Student: The target is an ACT domain-containing protein from Methanohalophilus, possibly just one domain of it, and the binder is a nanobody.

Target: MTQNSIGLILINEKFGICKLKATEKLPEWVLSSSIFSLTRTKEELSVICPENIECEKDWNFFKVKGPLEFDQIGILARISNTLSENEISIFVMSTYDTDYILVKQKNCKAAFYALEAAGMTIEK

Starting nanobody: QVQLVESGGGLVQAGGSLRLSCAASGRTISDLTLAWFRQAPGKEREFVAAVLDEGRTFYADSVKGRFTISRDNAKNTVFLQMNSLKPEDTAVYYCAAEFQRSTGEYNFDEFYWGQGTQVTVSS

The predicted pose of the binder on its target:
């Protein structure tokens, strides 16, 4: 049985993850970034952006090659299970077209080989 | 700069064993990730096994339980012990070494590659 392998792209740039107060104004340094994510809930304003000193630093993205259909199942589960089995913590950001899996830079090598070993392909 | 030379390939009957060696020169391997990849005719190169500098190992599902990667940093050598070989294992096997740039950035395109050694498994 042949299945299409999951493809990922390693984004070779460092990212930070910040927690701000739910009522905080959107920071200018985030809005000027080429890549960012802002998620506001009643409890927090969560930020992903290129690094600065106010963030949890040293995260890398593995971007799932997309676009993914809304009815596709199990892609994120397979990625997260593979990394969990190798004791690698992740942060996940979903967009309309795809998922992004963030790992700490120190785990990026292990994540690469864990995903490759599971039959997934990683591009630069 | 590191140079990698594979040896130990050859023709073997299904169910047999081979041990591949990859001798490194030009620098020590103790801080490098070492890996084996293989490529069968008409197929894309595929991952086989890796051993990180800190000792963790990773294996493709198709070889788990049959292949063992190991490194001997004192001899500057990485090995692939291949047991219970199948015709599907027929391929050119490549040794690879990965290094991290001094700036700390990861660039997975910076592999040093050996020339490859042919493994042929007959039924």

Where is the site?

Tutor: It covers a helical face running from target Gln105 to Ala117, with nearby strand and loop residues including Leu10 and Lys124. Numbering is sequential along each chain, not by an antibody scheme. Every structure, and every rise or fall in binding, is a computed estimate rather than a measurement.

Student: The first variant has methionine in place of Ala50, serine in place of Phe58 and asparagine in place of Tyr106. Ala50 touches target Tyr113, Phe58 covers target Ala110, Tyr113 and Ala114, and Tyr106 meets target Gln105 and Lys109. Does this reduce affinity?

Tutor: Yes, predicted affinity falls sharply, and no reliable complex emerges. Losing two aromatic rings may strip away packing, but the swaps cannot be judged separately.

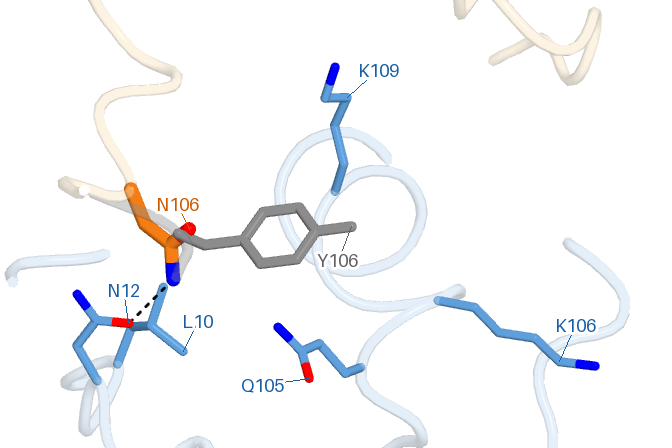
Asparagine in place of binder Tyr106 near target Gln105 and Lys109, with the old side chain gray, the new one orange and target residues blue. Throughout, dashed lines are the polar contacts of just the one model drawn; the discussion ignores those that don't recur across predictions.

Student: Back on the starting design, take isoleucine in place of Thr33, Leu52 and Gln100. Thr33 touches target Tyr113, Leu52 touches target Ala110, and Gln100 has no steady partner. Gain, loss or no change?

Tutor: A predicted gain, making this the current lead. Ile33 adds target Lys109, Ile52 adds target Tyr113, and Ile100 grazes that lysine. Binder Glu98 also gains a salt bridge to target Lys124. More hydrocarbon around the tyrosine ring and lysine stem plausibly helps.

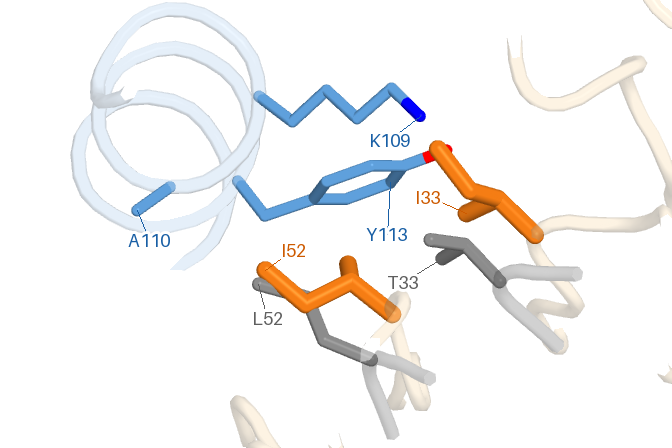
Isoleucine in place of binder Leu52 and Thr33, beside target Lys109, Ala110 and Tyr113.

Student: In CDR3, consider glycine in place of Tyr106 and isoleucine in place of Phe108. The tyrosine meets target Gln105 and Lys109, the phenylalanine target Leu10, Cys108, Lys109, Phe112 and Lys124. Does the hold weaken?

Tutor: No, the modelled hold becomes firmer, and this is now the current lead. Gly106 brushes target Asn12, while Ile108 rests on target Leu10, Asn12 and Lys124. Binder Phe99 gains a backbone hydrogen bond to target Lys109, and binder Asn107 settles against target Gln105. Shedding bulk may let the loop seat differently.

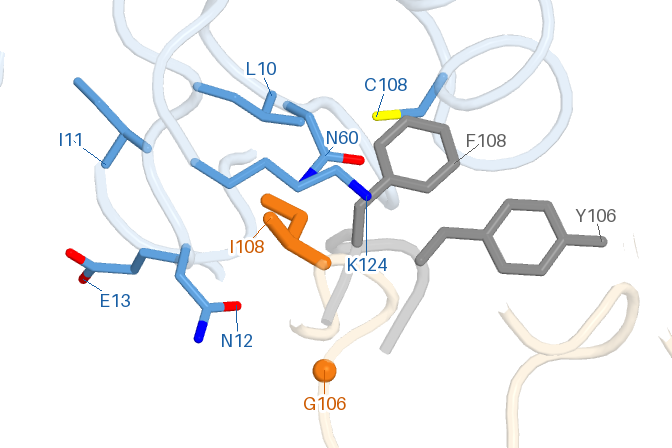
Isoleucine in place of binder Phe108 and glycine in place of Tyr106, near target Leu10, Asn12 and Lys124.

Student: Take methionine in place of Ala35, valine in place of Ile52 and asparagine in place of Arg56. Ala35 grazes target Tyr113, Ile52 touches target Ala110 and Tyr113, and Arg56 hydrogen-bonds to target Asn86. Does affinity drop?

Tutor: Yes, predicted affinity drops steeply, with no trustworthy arrangement. Methionine might crowd its neighbours, while the shorter residues might fall short of their partners.

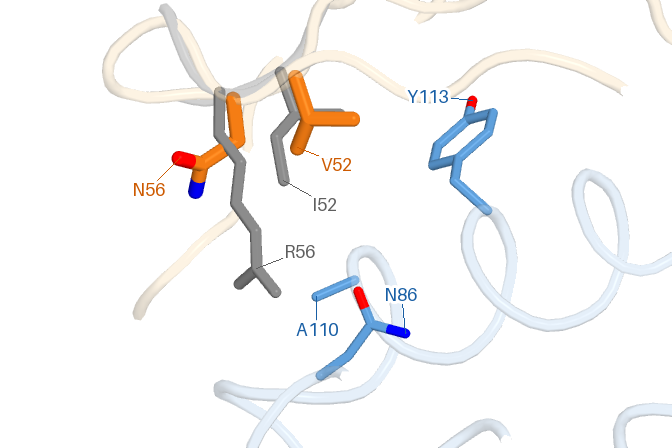
Valine in place of binder Ile52 and asparagine in place of Arg56, with target Asn86, Ala110 and Tyr113.

Student: Neither Glu105 nor Glu110 of the binder has a steady target contact. With proline in place of both, is it gain, loss or no change?

Tutor: A computed gain, and both prolines enter the current lead. Pro105 only skims target Glu13 and Pro110 has no steady partner, but binder Gly106 gains a backbone hydrogen bond to target Asn60. Direct contacts explain little; stiffening the loop or removing negative charge may contribute.

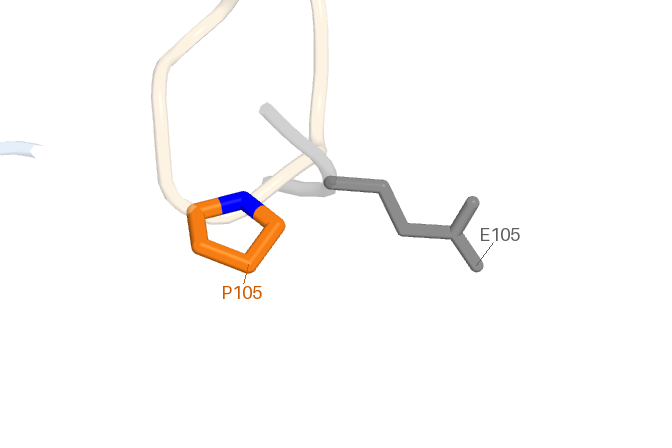
Proline in place of binder Glu105, with the old binder overlaid on the new pose and no target residue close enough to draw.

Student: What about aspartate in place of Ser102, which grazes target Lys109, and glutamine in place of Phe111, which lies against target Phe112, Tyr113 and Lys124? Does the grip loosen?

Tutor: Yes, the predicted grip loosens greatly. Neither new residue finds a steady partner, and the binder shifts. Despite some fresh packing, it loses the Glu98 salt bridge to target Lys124 and hydrogen bonds from Arg56 and Phe99. I suspect glutamine cannot replace a ring nestled among aromatics, though aspartate may share the blame.

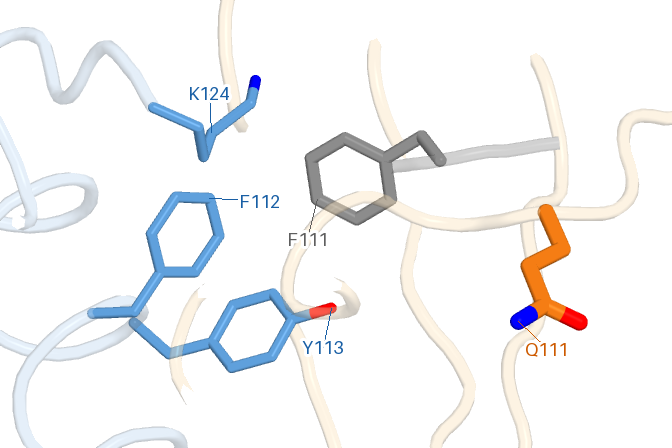
Glutamine in place of binder Phe111, beside target Phe112, Tyr113 and Lys124.

Student: Consider leucine in place of Ile33, which touches target Lys109 and Tyr113, and valine in place of Phe58, which covers target Ala110, Tyr113 and Ala114. Is affinity reduced?

Tutor: Yes, a large decrease is predicted, with no dependable binding geometry. Both swaps stay hydrophobic, so shape probably matters: valine offers much less surface than a ring, and leucine branches differently from isoleucine.

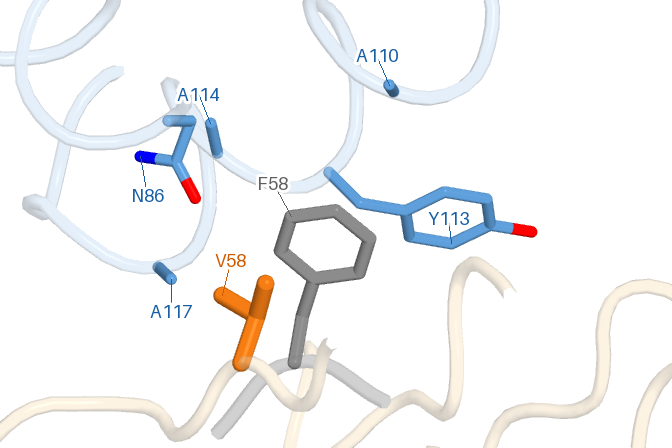
Valine in place of binder Phe58, facing target Ala110, Tyr113 and Ala114.

Student: Take threonine in place of Pro105 and Asp109, and isoleucine in place of Phe111. Pro105 skims target Glu13, Asp109 makes a backbone hydrogen bond with target Lys124, and Phe111 meets target Phe112, Tyr113 and Lys124. Gain, loss or no change?

Tutor: A predicted loss. Thr105 brushes target Glu13 and Lys14, Thr109 hydrogen-bonds to target Lys109, and Ile111 keeps only target Lys124. Binder Asn107 changes partners, and the bond to target Asn60 disappears. Losing that bond and the aromatic packing may outweigh the new contacts.

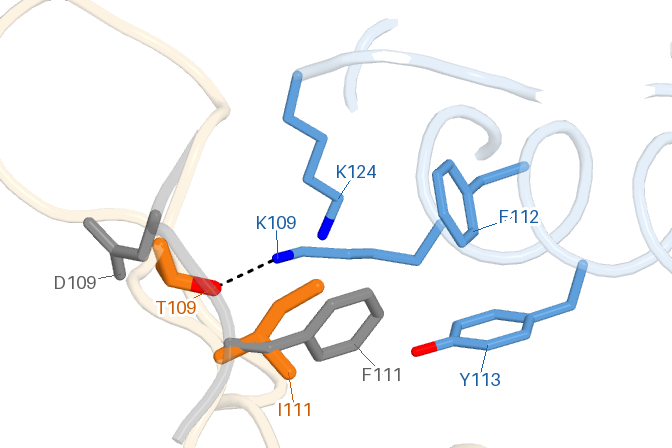
Isoleucine in place of binder Phe111 and threonine in place of Asp109, near target Lys109, Phe112, Tyr113 and Lys124.

Student: Suppose we have methionine in place of Ala50, which touches target Tyr113, and lysine in place of Phe111, which touches target Phe112, Tyr113 and Lys124. Does the hold suffer?

Tutor: Yes, the modelled hold is far weaker, and the binder has no convincing placement. Methionine may be too large beside the tyrosine, and lysine would bring positive charge near target Lys124.

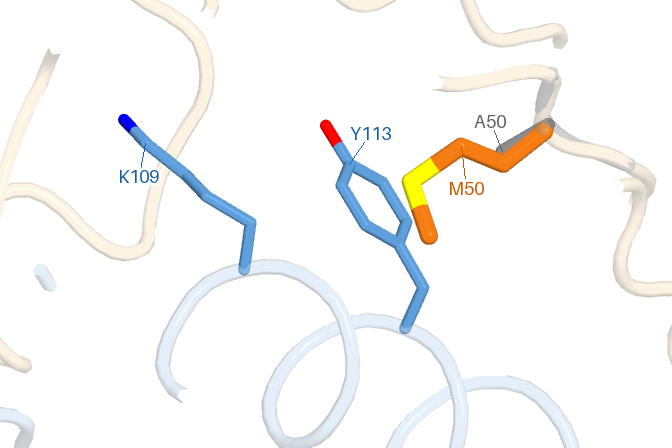
Methionine in place of binder Ala50, overlaid on the earlier pose with target Lys109 and Tyr113.

Student: Take alanine in place of Asn107, which leans on target Gln105, and phenylalanine in place of Ile108, which rests on target Leu10, Asn12 and Lys124. Does affinity decrease?

Tutor: Yes, computed affinity decreases. Phe108 keeps the same partners, but Ala107 touches target Cys108 instead, and the bond to target Asn60 is lost. This hints at altered loop seating, which either swap could cause.

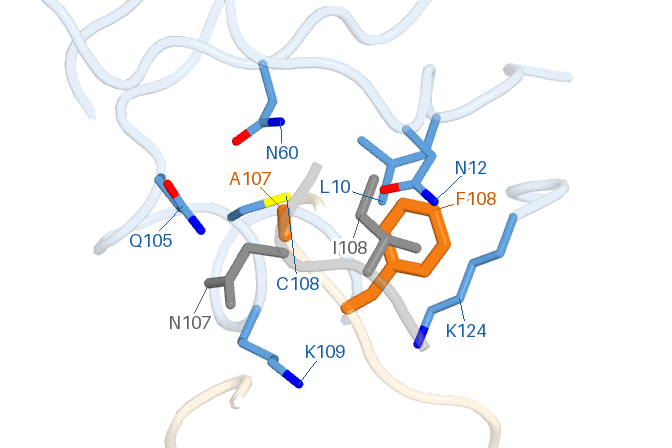
Phenylalanine in place of binder Ile108 and alanine in place of Asn107, near target Leu10, Asn12, Gln105 and Cys108.

Student: Consider threonine in place of Ile33, which meets target Lys109 and Tyr113, and glutamate in place of Ile108, which meets target Leu10, Asn12 and Lys124. Gain, loss or no change?

Tutor: A loss is predicted. Thr33 keeps only the tyrosine, and Glu108 merely grazes target Asn12. The bond to target Asn60 goes, as does packing by binder Glu98 and Asn107. A charged group probably suits the surface of target Leu10 poorly, even with a lysine nearby.

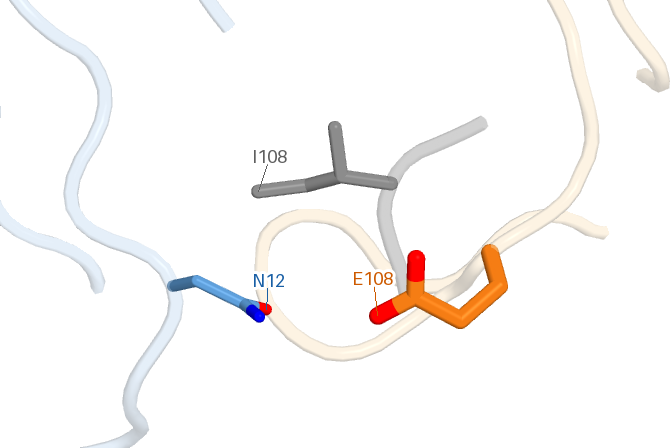
Glutamate in place of binder Ile108 near target Asn12, with the old binder overlaid on the new pose.

Student: What of leucine in place of Ala35, which grazes target Tyr113, and threonine in place of Gly106, whose backbone bonds to target Asn60? Does the grip weaken?

Tutor: Yes, the expected grip is much weaker, with no credible docked structure. Leucine may overfill a tight space, or threonine may disfavor the backbone shape that reaches target Asn60.

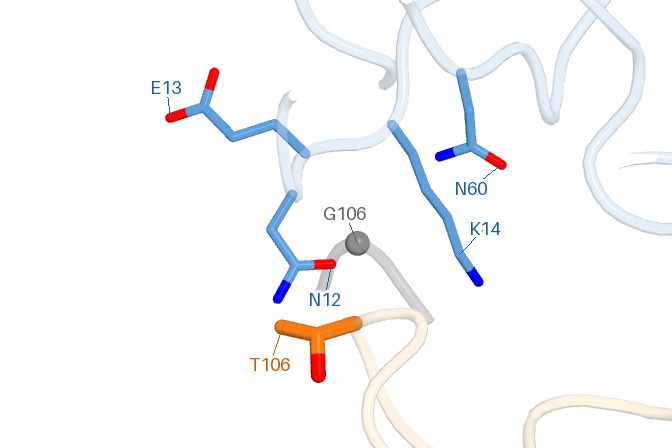
Threonine in place of binder Gly106, near target Asn12, Glu13, Lys14 and Asn60.

Student: Take valine in place of Ile33, phenylalanine in place of Gly106 and arginine in place of Ile108. In order, the old residues contact target Lys109 and Tyr113; Asn60; and Leu10, Asn12 and Lys124. Is affinity lowered?

Tutor: Yes, predicted affinity is far lower. Val33 keeps only target Tyr113, Phe106 lands on target Phe112 and Lys124, and Arg108 has no steady contact. Binder Glu98 and Asn107 lose packing, and Asp109 loses its backbone bond. The loop appears to rearrange, giving up more than the ring gains.

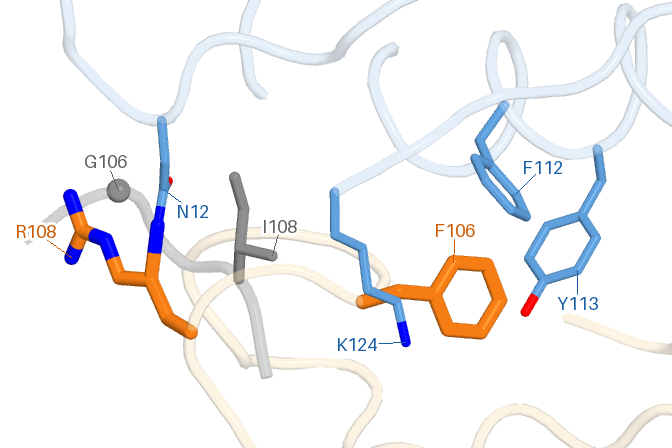
Phenylalanine in place of binder Gly106 and arginine in place of Ile108, with target Asn12, Phe112, Tyr113 and Lys124 and the old binder overlaid on the new pose.

Student: Consider tryptophan in place of Ile33 and isoleucine in place of Glu98. Both old residues touch target Tyr113 and Lys109; Glu98 hydrogen-bonds to the tyrosine and forms salt bridges with target Lys109 and Lys124. Gain, loss or no change?

Tutor: A large predicted loss, leaving no reliable complex. Isoleucine cannot make those polar links, and tryptophan may be too bulky.

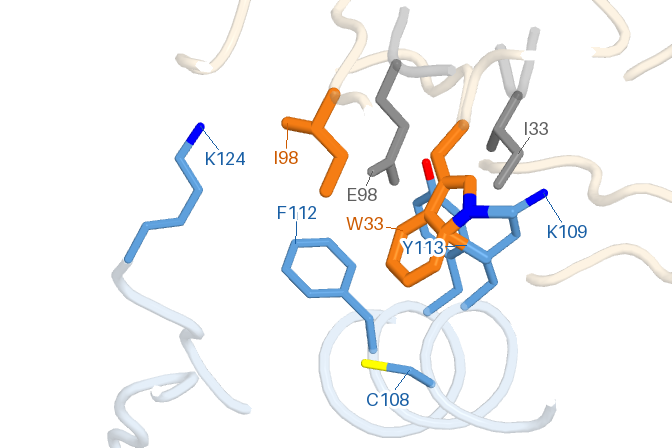
Tryptophan in place of binder Ile33 and isoleucine in place of Glu98, near target Lys109, Tyr113 and Lys124.

Student: Take tyrosine in place of Ile52, which touches target Ala110 and Tyr113, and aspartate in place of Asn107, which touches target Gln105. Is the hold reduced?

Tutor: Yes, the modelled hold is greatly reduced, and the binder's position is uncertain. The ring might crowd the helix, or the added charge might unsettle CDR3.

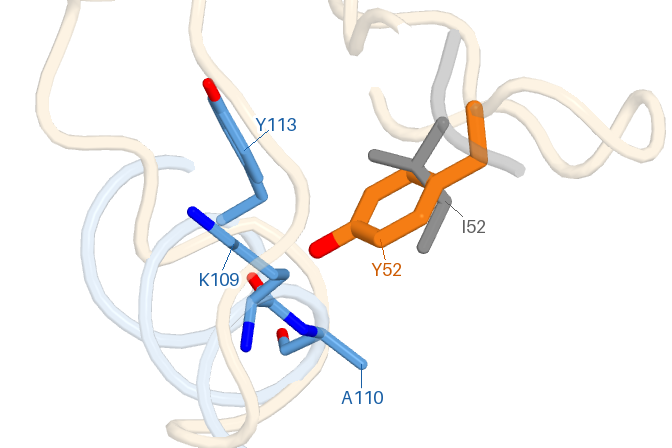
Tyrosine in place of binder Ile52, overlaid on the earlier pose with target Lys109, Ala110 and Tyr113.

Student: Which design is best overall, and what does this target want?

Tutor: The best carries Ile33, Ile52, Ile100, Pro105, Gly106, Ile108 and Pro110. It is predicted to bind far better than the start, with a confidently modelled interface.

Its sequence: QVQLVESGGGLVQAGGSLRLSCAASGRTISDLILAWFRQAPGKEREFVAAVIDEGRTFYADSVKGRFTISRDNAKNTVFLQMNSLKPEDTAVYYCAAEFIRSTGPGNIDPFYWGQGTQVTVSS

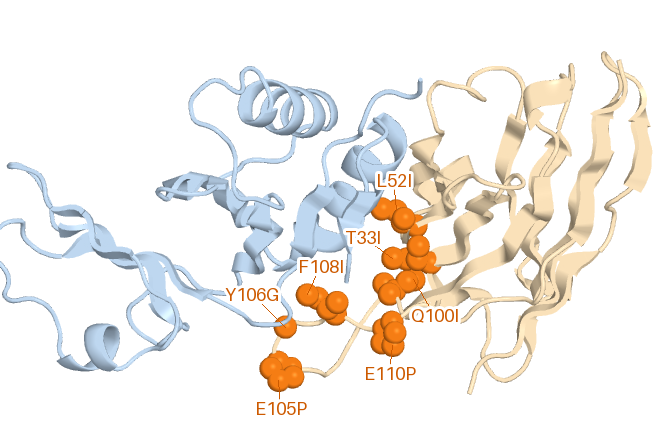
The whole final complex, with the target pale blue, the binder pale orange and side chains that differ from the start as orange spheres.

Tutor: Swaps came in groups, so individual preferences are inferences. The predictions favor a hydrophobic collar around target Tyr113: binder Ile33 and Ile52, small Ala50, and aromatic Phe47, Phe58 and Phe111. They also favor an acid at binder position 98, bridging target Lys109 and Lys124, and binder Arg56 reaching target Asn86.

In CDR3, they favor Ile108 against target Leu10, Asn107 against target Gln105, and a loop with Pro105, Gly106 and Pro110 that makes backbone hydrogen bonds through positions 99, 106 and 109. They argue against bulk at binder positions 35 and 50, large rings at 33 and 52, charge at 108, and giving up the rings at 58 and 111.